# Binder design notes: a 4'-phosphopantetheinyl transferase superfamily protein

Target, a 4'-phosphopantetheinyl transferase superfamily protein from Alicyclobacillus (possibly one domain of it): MELYIMDNYDPHIHRTQGIVPIVFRNFYGQDVSLEKLPAGKPKIRESLGFDFNISHADKMMICGVTRHGMIGVDIEKVTNIDVSIASEFLTHEERHFLMRNGNGNVDDFFRLWTLKEAFVKAIGTGITDDLKAIQFDESVLHQASFSLKEWHFRTLMLGNYRVSICTSEPQDELRFIPLAL

Starting binder, a 65-residue minibinder: MTREEAKKRAEELIEEIEEYLPSMSDPSRHLFKIIFTLFMYNLRNKKALERIVENLEKLLEKIKQ

Folding the sequences together gives this model.
């Protein structure tokens, strides 16, 4: 499983429809075309056994690619937001352990947010109210890699950005590949 | 209020907050993006929309100060 990382993302220059075909040609030797899904998850039109997902925040763009099942990825810059206003996507138990000291930790918030966003993107069925359909326990706040039911998660920091990955199947090594475009 | 009334109220608040985007702090702009994302996820959920309206009102009050 590969994570392609661009640290000079500019939305006026870098577009999904241009970047993803370049990644597939240059790193997999495949010419691909994309089609749009109704909820914004782009899909490879050709039946090649790949799945991919793309996410961007501020100056960062990531593209996750797998040969084994479905993938969702999410990236957010960790900022000092008011966590209490933003916690609507959490289950009661998740809100409890995030907020038990009365303020909520922004690092823990963006970990949970990106994990849930990656899950929704891995499902690939579009925008959904299913952010509460997956329940994390408090242990995920201290794990870089874990499984929940059939879903496999990884989470990491790239500088001040939180990155999370969700896959429908177990993955081999996660490789980080700089993308200079 | 009804689901449609809550949705319409949220849309009105979103439009008003958007007028402050050029002068908004980075944390407030990021919080607005998150709340907007949650609005789009909850278009059919009346209770969630009512809470989103409250959160948008709190954000608007903060950015006007």
């Amino acid at each position: 499983m590969e994570l392609y990382i661009m640290d000079n993302y500019d939305p006026h220059i870098h577009r999904t429809q241009g970047i993803v075909p370049i990644v597939f040609r240059n790193f997999y030797g495949q010419d691909v075309s994309l089609e749009k899904l109704p909820a914004g998850k782009p899909k490879i039109r050709e039946s090649l056994g790949f799945d991919f997902n793309i996410s961007h925040a501020d100056k960062m763009m990531i593209c996750g690619v797998t040969r084994h099942g479905m993938i969702g990825v999410d990236i957010e810059k960790v900022t000092n937001i008011d966590v209490s206003i933003a916690s609507e996507f959490l289950t009661h138990e998740e809100r409890h352990f995030l907020m038990r000291n009365g303020n909520g930790n922004v690092d823990d918030f963006f970990r949970l947010w990106t994990l849930k966003e990656a899950f929704v993107k891995a499902i690939g069925t579009g925008i959904t109210d299913d952010l509460k359909a997956i329940q994390f326990d408090e242990s995920v706040l201290h794990q870089a890699s874990f499984s929940l039911k059939e879903w496999h998660f990884r989470t990491l920091m790239l500088g001040n950005y939180r990155v999370s990955i969700c896959t429908s199947e177990p993955q081999d090594e996660l490789r980080f590949i700089p993308l200079a475009l | 209020m009804t689901r449609e009334e809550a949705k319409k109220r949220a849309e009105e608040l979103i439009e008003e907050i958007e007028e402050y985007l050029p002068s908004m702090s980075d944390p407030s702009r990021h919080l607005f993006k998150i709340i907007f994302t949650l609005f789009m996820y909850n278009l059919r959920n009346k209770k969630a929309l009512e809470r989103i309206v409250e959160n948008l009102e709190k954000l608007l009050e903060k950015i006007k100060q």

Enzymes of this family attach the phosphopantetheine arm to carrier proteins. The binder sits on a patch of the target that mixes greasy and charged surface. Phe109, Phe110 and Trp113 form an aromatic cluster, with Ile81, Ile85 and Phe89 close by. Around them lie the acidic residues Glu76, Asp82, Glu88 and Glu117, and one basic residue, Lys77.

The binder's second helix supplies most of the contacts, and its third helix adds a few along the target's Ile85 and Glu88. All structures and effects described here are computed, with each complex judged at its predicted interface; nothing is measured. "The parent sequence" means the best design so far, and every mutant is compared with it.

## 1. Mutations at Leu31, Ile34, Tyr41 and Asn55

This mutant carries glutamate in place of Leu31, methionine in place of Ile34, arginine in place of Tyr41 and isoleucine in place of Asn55. In the parent sequence, Leu31 packs against the target's Ile81, Ile85 and Ala86, and Ile34 fills the aromatic cluster. Tyr41 hydrogen-bonds to the target's Glu117, while the Asn55 side chain bonds to the backbone of Ile85.

For this binder, the four mutations together are predicted to be binding-neutral, so the parent sequence stays. Arg41 now forms a salt bridge with the target's Glu117, and Glu31 bonds to the backbone of Asp82. Met34 loses Phe110, and Ile55 shifts to Glu88 and Phe89. Gains in polar contact probably offset losses in packing.

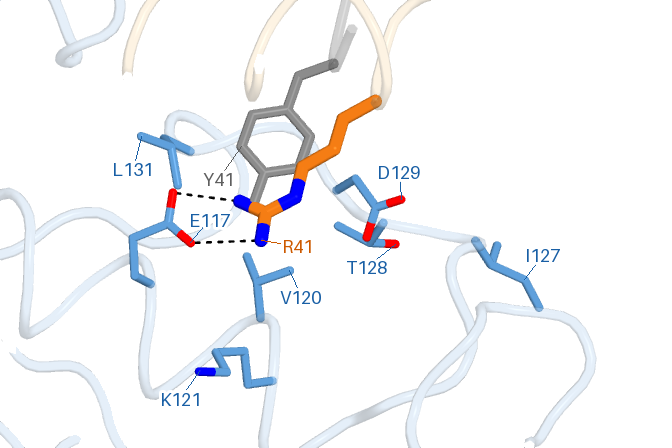
Close-up of arginine (orange) in place of Tyr41 (gray), with Glu117, Asp129 and Leu131 among the target residues in blue. In every panel, a dashed line is a polar contact in that particular model; some don't hold up in repeat predictions, and the text doesn't count them.

## 2. Mutations at Lys33 and Ile34

Here arginine stands in place of Lys33 and valine in place of Ile34. Lys33 makes a salt bridge with the target's Glu76, and Ile34 packs against Phe109, Phe110 and Trp113.

What this pair produces, where the target is concerned, is much weaker predicted binding, and the parent sequence is kept. The model finds no reliable placement for the mutant, so there are no new contacts to read. Valine is smaller than isoleucine and may fill the aromatic cluster less well, but arginine's share in the loss can't be separated.

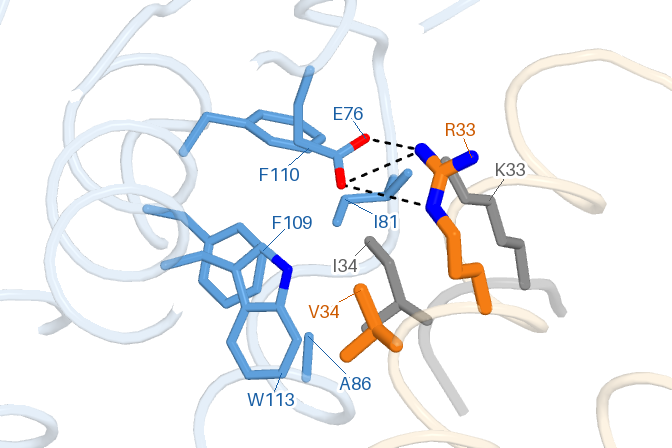
Close-up of valine in place of Ile34 and arginine in place of Lys33, with the target's Glu76, Phe109, Phe110 and Trp113.

## 3. Mutations at Pro27 and Leu31

Methionine replaces Pro27, which only grazes the target's Asn80 and Ile81, and glycine replaces Leu31, which packs against Ile81, Ile85 and Ala86.

With both mutations in place, binding to the target is predicted to be far weaker than for the parent sequence, which carries on unchanged. Again the predicted position is too uncertain to interpret. Glycine has no side chain to cover the target's isoleucines, which is a likely part of the problem.

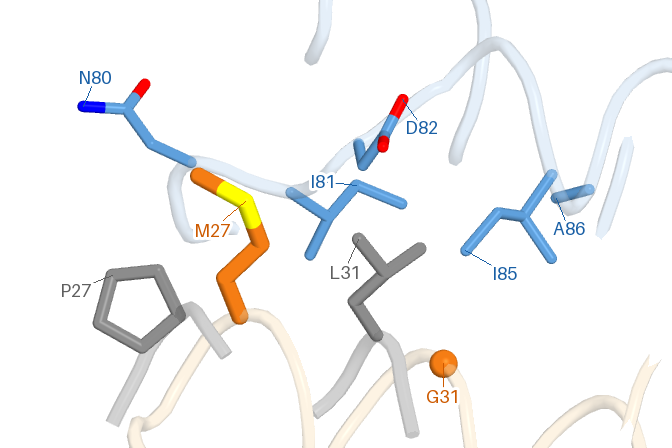
Close-up of glycine in place of Leu31 and methionine in place of Pro27, with the target's Asn80, Ile81, Ile85 and Ala86.

## 4. Mutations at Leu31, Ile34, Leu38 and Tyr41

This mutant has valine in place of both Leu31 and Ile34, and phenylalanine in place of both Leu38 and Tyr41. Leu38 packs against the target's Phe89 and Trp113. Tyr41 bonds to Glu117 and also touches Ile127 and Leu131.

The binder carrying these four mutations is predicted to underperform the parent sequence by a wide margin, and it is dropped. No dependable arrangement emerges on the target. Phenylalanine at position 41 lacks the hydroxyl group that tyrosine can offer Glu117, one plausible cost among several.

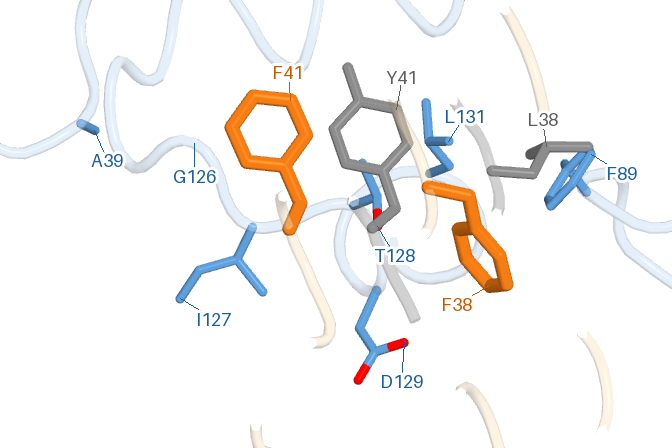
Close-up of phenylalanine in place of Tyr41 and of Leu38, with the target's Phe89, Ile127, Asp129 and Leu131.

## 5. Mutations at Pro27, Leu38 and Arg51

Serine replaces Pro27, proline replaces Leu38 and lysine replaces Arg51. Leu38 lies mid-helix against the target's Phe89 and Trp113, and Arg51, on the third helix, packs on Glu88.

Owing to these mutations, the complex is predicted to weaken severely, and the parent sequence stands. The binder's position can't be trusted in this model either. Proline usually disrupts the middle of a helix, so it is the likeliest culprit, though the trial doesn't isolate it.

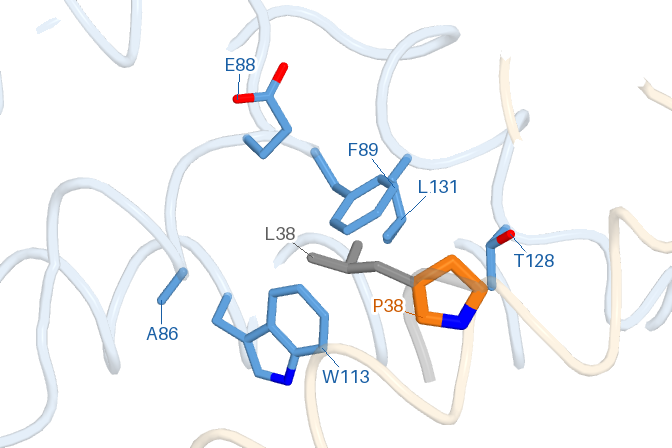
Close-up of proline in place of Leu38, with the target's Glu88, Phe89, Trp113 and Leu131.

## 6. Mutations at Ile34 and Asn55

Leucine takes the place of Ile34 in the aromatic cluster, and methionine the place of Asn55, whose side chain bonds to the backbone of the target's Ile85.

Built from the parent sequence, this mutant is predicted to be the stronger binder toward the target, and it becomes the new parent. Leu34 keeps all three aromatic contacts. Met55 gives up the hydrogen bond but packs against Ile85, Ala86 and Glu88. The added greasy contact at 55 may help; the two mutations aren't separated.

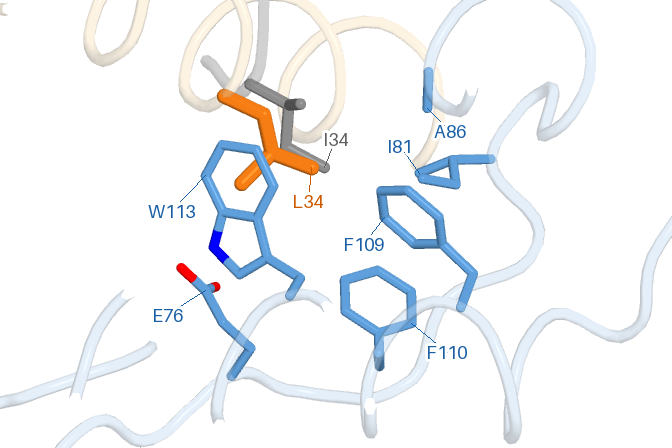
Close-up of leucine in place of Ile34, with the target's Phe109, Phe110 and Trp113.

## 7. Mutations at Pro27, His30 and Tyr41

Aspartate replaces Pro27, which packs on the target's Asn80. Glutamine replaces His30, which bonds to Glu76 and Thr79 and packs on Ile81 and Phe110. Arginine replaces Tyr41, which bonds to Glu117.

For this binder, the combination is predicted to help binding, and it is carried forward. Asp27 bonds to the backbone of Asn80, and Gln30 bonds to Glu76 and to the backbone of Lys77. Arg41 forms a salt bridge with Glu117, while the binder's unchanged Asn42 picks up the backbone of Asp129. Polar side chains seem to suit this polar rim, but no single mutation can claim the gain.

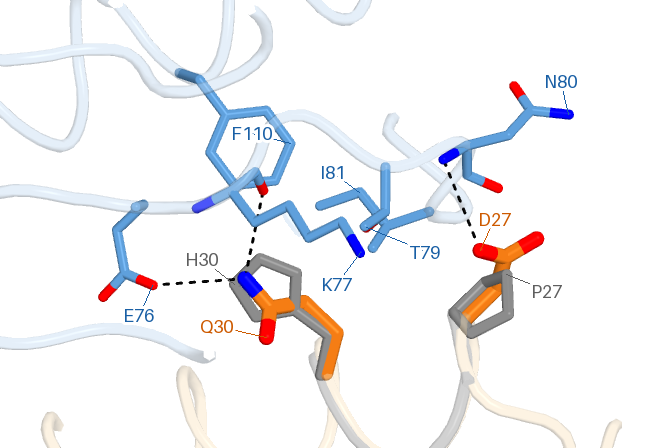
Close-up of glutamine in place of His30 and aspartate in place of Pro27, with the target's Glu76, Lys77, Asn80 and Ile81.

## 8. Mutation at Gln30

Isoleucine in place of Gln30 is the only mutation. Gln30 bonds to the target's Glu76 and to the backbone of Lys77, and packs on Ile81.

What it produces, where the target is concerned, is weaker predicted binding, so the parent sequence stays. Ile30 packs on Thr79 and Ile81 but can't form hydrogen bonds through its side chain. Losing both of them is the probable reason, and Asn42 also loses its contacts with Asp129.

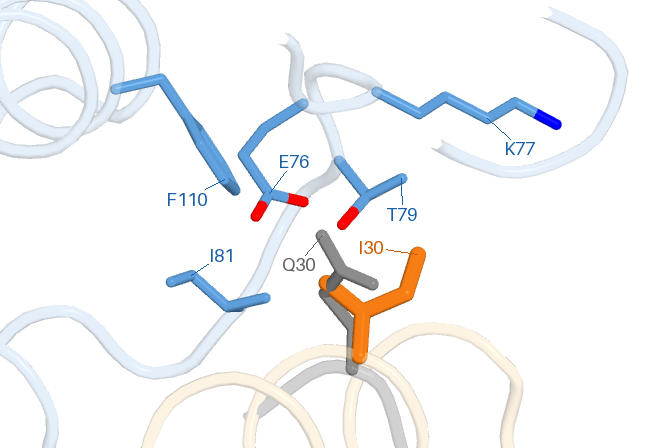
Close-up of isoleucine in place of Gln30, with the target's Glu76, Lys77, Thr79, Ile81 and Phe110.

## 9. Mutations at Asp27, Leu38, Arg51 and Leu59

Valine replaces Asp27, isoleucine Leu38, glycine Arg51 and asparagine Leu59. Asp27 bonds to the backbone of the target's Asn80, Leu38 packs on Phe89, Trp113 and Leu131, and Arg51 bonds to the backbone of Glu88. Leu59 sits at the edge of contact with Ile85.

With these mutations in place, binding to the target is predicted to be far weaker than for the parent sequence, which is retained. Val27 moves to Ile81 and Asp82, Ile38 loses Leu131, and Gly51 makes almost no contact. Asn59 changes little. The loss of polar side chains at 27 and 51 probably matters, in unknown proportion.

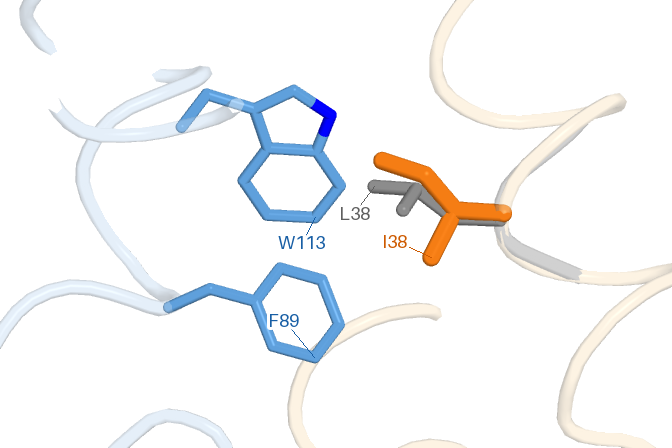
Close-up of isoleucine in place of Leu38, the old binder laid onto the new pose, with the target's Phe89 and Trp113.

## 10. Mutations at Leu31 and Asn42

Arginine replaces Leu31, which packs against the target's Ile81, Ile85 and Ala86. Histidine replaces Asn42, which bonds to the backbone of Asp129.

The binder carrying this pair is predicted to fall far short of the parent sequence, which remains in use. Arg31 keeps Ile81 and bonds to the backbone of Asp82, but loses Ile85 and Ala86. His42 has only marginal contact, and Asp27 loses its bond to Asn80. Fewer anchors at both ends of the helix may explain the drop.

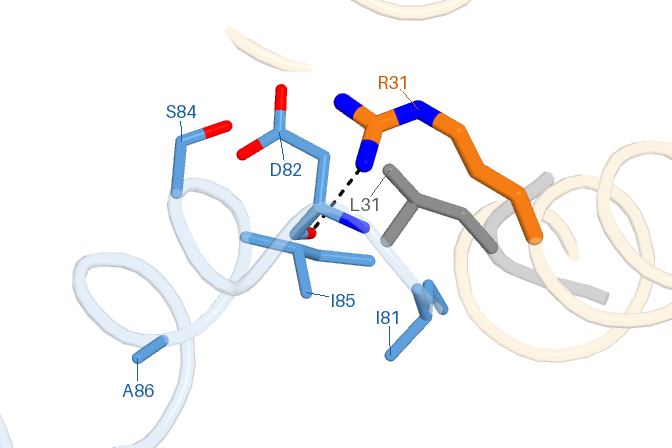
Close-up of arginine in place of Leu31, with the target's Ile81, Asp82, Ile85 and Ala86.

## 11. Mutation at Asp26

Glutamate in place of Asp26 is the single mutation. Asp26, at the start of the second helix, has no lasting contact with the target.

Owing to this mutation, the complex is predicted to strengthen, and the mutant becomes the new parent. Glu26 forms a salt bridge with the target's Lys77 and packs on Thr79. The charge is the same, so the longer side chain is the likely reason it now reaches the lysine.

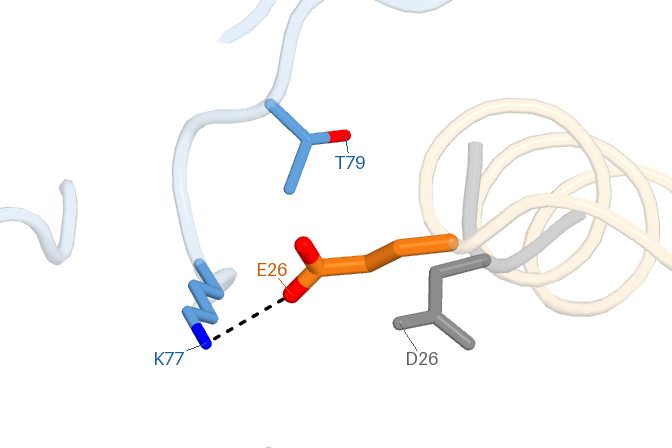
Close-up of glutamate in place of Asp26, with the target's Lys77 and Thr79.

## 12. Mutations at Gln30, Ala48 and Glu54

Asparagine replaces Gln30, which bonds to the target's Glu76 and the backbone of Lys77. Glycine replaces Ala48, which has no steady contact, and lysine replaces Glu54, which lies near the like-charged Glu88.

Built from the parent sequence, this mutant is predicted to be much the weaker binder toward the target, and it is set aside. Lys54 does gain a salt bridge with Glu88. Asn30, however, bonds only to the backbone of Asn80, and Glu26 and Asp27 lose their polar contacts. Asparagine's shorter side chain may be what costs the Glu76 bond.

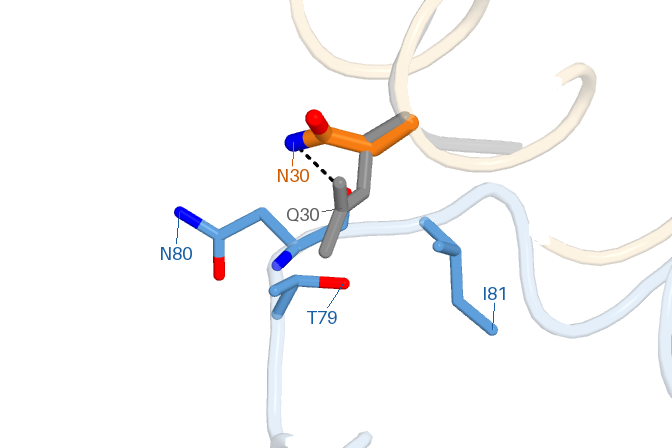
Close-up of asparagine in place of Gln30, the old binder laid onto the new pose, with the target's Thr79, Asn80 and Ile81.

## 13. Mutations at Leu34, Arg41, Ala48 and Ile52

Lysine replaces Leu34 in the aromatic cluster, and tyrosine replaces Arg41, which has a salt bridge with the target's Glu117. Arginine replaces Ala48 and valine replaces Ile52, neither of which steadily touches the target.

For this binder, the set is predicted to hinder binding badly, and the parent sequence holds. The modelled placement is too unsure to give contacts. A charged lysine is a poor match for greasy surroundings, a probable contributor.

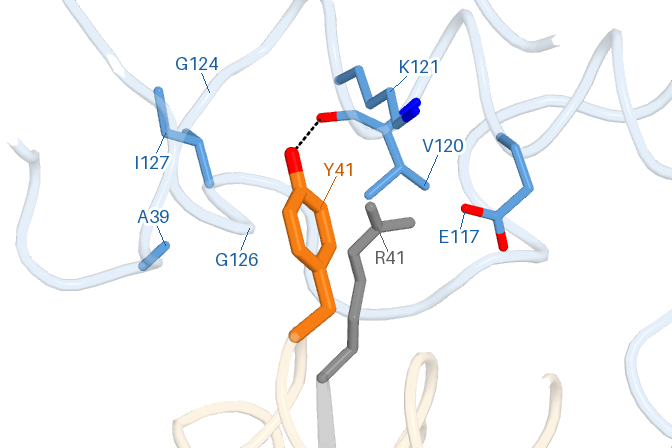
Close-up of tyrosine in place of Arg41, with the target's Glu117, Val120, Lys121 and Ile127.

## 14. Mutations at Leu31, Leu34 and Lys62

Methionine replaces both Leu31 and Leu34, and histidine replaces Lys62, which has a salt bridge with the target's Asp82.

What the three produce, where the target is concerned, is far weaker predicted binding, and the parent sequence stays. Both methionines keep the contacts of the leucines they replace. His62 packs on Ile85 instead of pairing with Asp82, and Met55 loses Ile85 and Ala86. The lost salt bridge may contribute, but the contacts don't fully explain so large a drop.

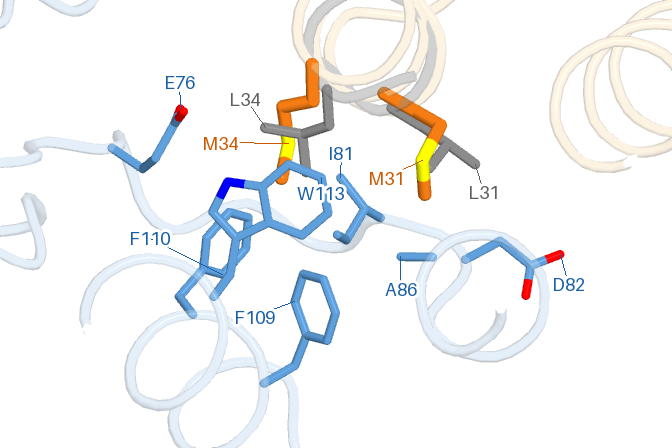
Close-up of methionine in place of Leu34 and of Leu31, with the target's Ile81, Ala86, Phe109, Phe110 and Trp113.

## 15. Mutations at Leu31, Thr37, Arg44 and Val53

Glutamine replaces Leu31, which packs on the target's Ile81, Ile85 and Ala86. Lysine replaces Thr37, which just brushes Glu117. Asparagine replaces Arg44 and isoleucine replaces Val53, both without steady contact.

With these mutations in place, binding to the target is predicted to be stronger than for the parent sequence, and the mutant takes over as parent. Gln31 packs on Ile81 and Asp82 and bonds to the backbone of Asp82. Lys37 packs on Trp113 and forms a salt bridge with Glu76. These new polar contacts plausibly outweigh the lost packing, though the mutations aren't tested apart.

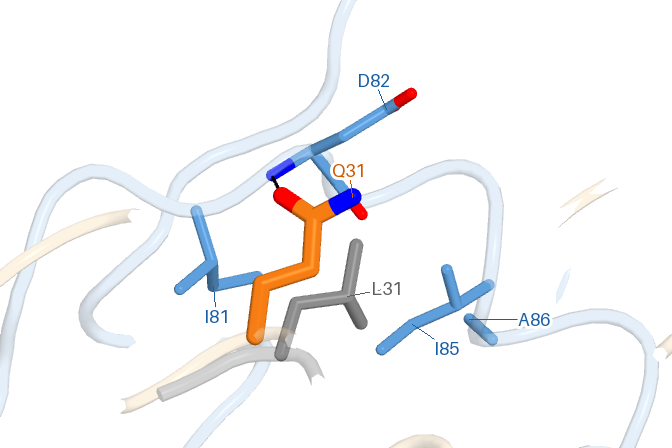
Close-up of glutamine in place of Leu31, with the target's Ile81, Asp82, Ile85 and Ala86.

## 16. Mutation at Lys33

Methionine in place of Lys33 is the only mutation. Lys33 has a salt bridge with the target's Glu76.

The binder carrying it is predicted to underperform the parent sequence, which is kept. Met33 has no steady contact with the target. An uncharged side chain can't pair with Glu76, and that is the likely cost, even with Lys37 still nearby.

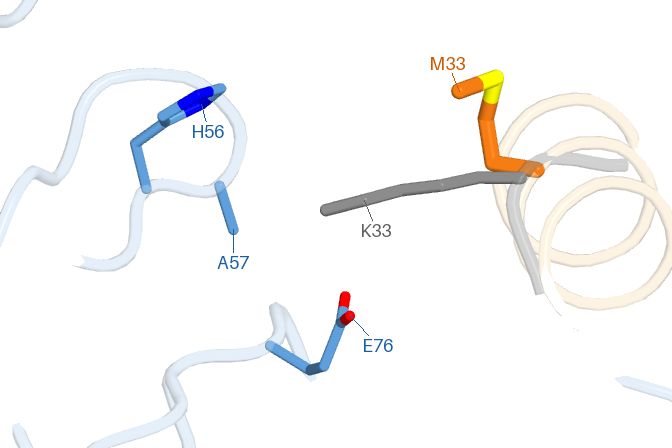
Close-up of methionine in place of Lys33, with the target's His56, Ala57 and Glu76.

## Final design

The best design is the mutant from trial 15, predicted to bind far better than the starting binder: MTREEAKKRAEELIEEIEEYLPSMSEDSRQQFKLIFKLFMRNLNNKKALERIIEMLEKLLEKIKQ

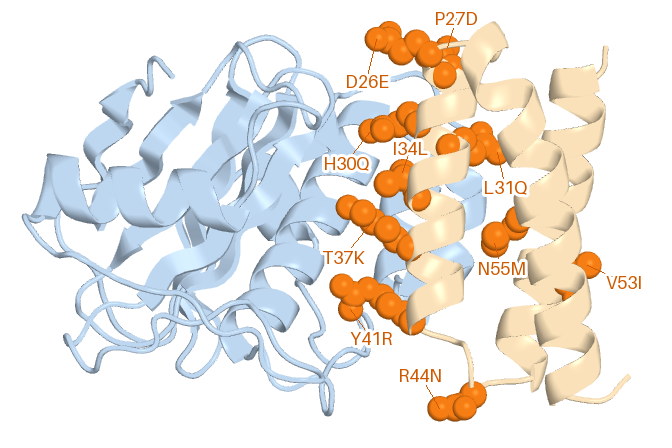
The whole final complex, with the target in pale blue, the binder in pale orange and the side chains that differ from the start as orange spheres.

## What this target wants from a binder

The predictions favor a second helix with a greasy centre and a polar, charged rim. At the centre, position 34 wants leucine against the target's Phe109, Phe110 and Trp113. Valine and lysine appear there only in mutants that fail badly, and methionine gives mixed results. Position 38 is best left as leucine, since phenylalanine, proline and isoleucine all come with large losses.

Around the centre, the target's acidic residues call for partners. Lysine at 33 pairs with Glu76, and its single replacement by methionine costs binding. Lysine at 37 and arginine at 41 add salt bridges to Glu76 and Glu117, though both arrive alongside other mutations. Glutamine at 30 is supported by a single replacement too: isoleucine there is worse.

At the start of the helix, glutamate at 26 is the clearest gain, as it reaches Lys77 on its own merit. It also lies near the target's acidic Asp58, so the spot isn't ideal. Aspartate at 27 suits the backbone of Asn80, and glutamine at 31 suits that of Asp82, both with the doubt that comes from grouped mutations.

On the third helix, methionine at 55 and arginine at 51 fit beside Ile85 and Glu88. What to avoid is trading a paired polar side chain for a greasy one at the rim, putting charge into the aromatic cluster, or placing proline or glycine in the contacting stretch of the second helix.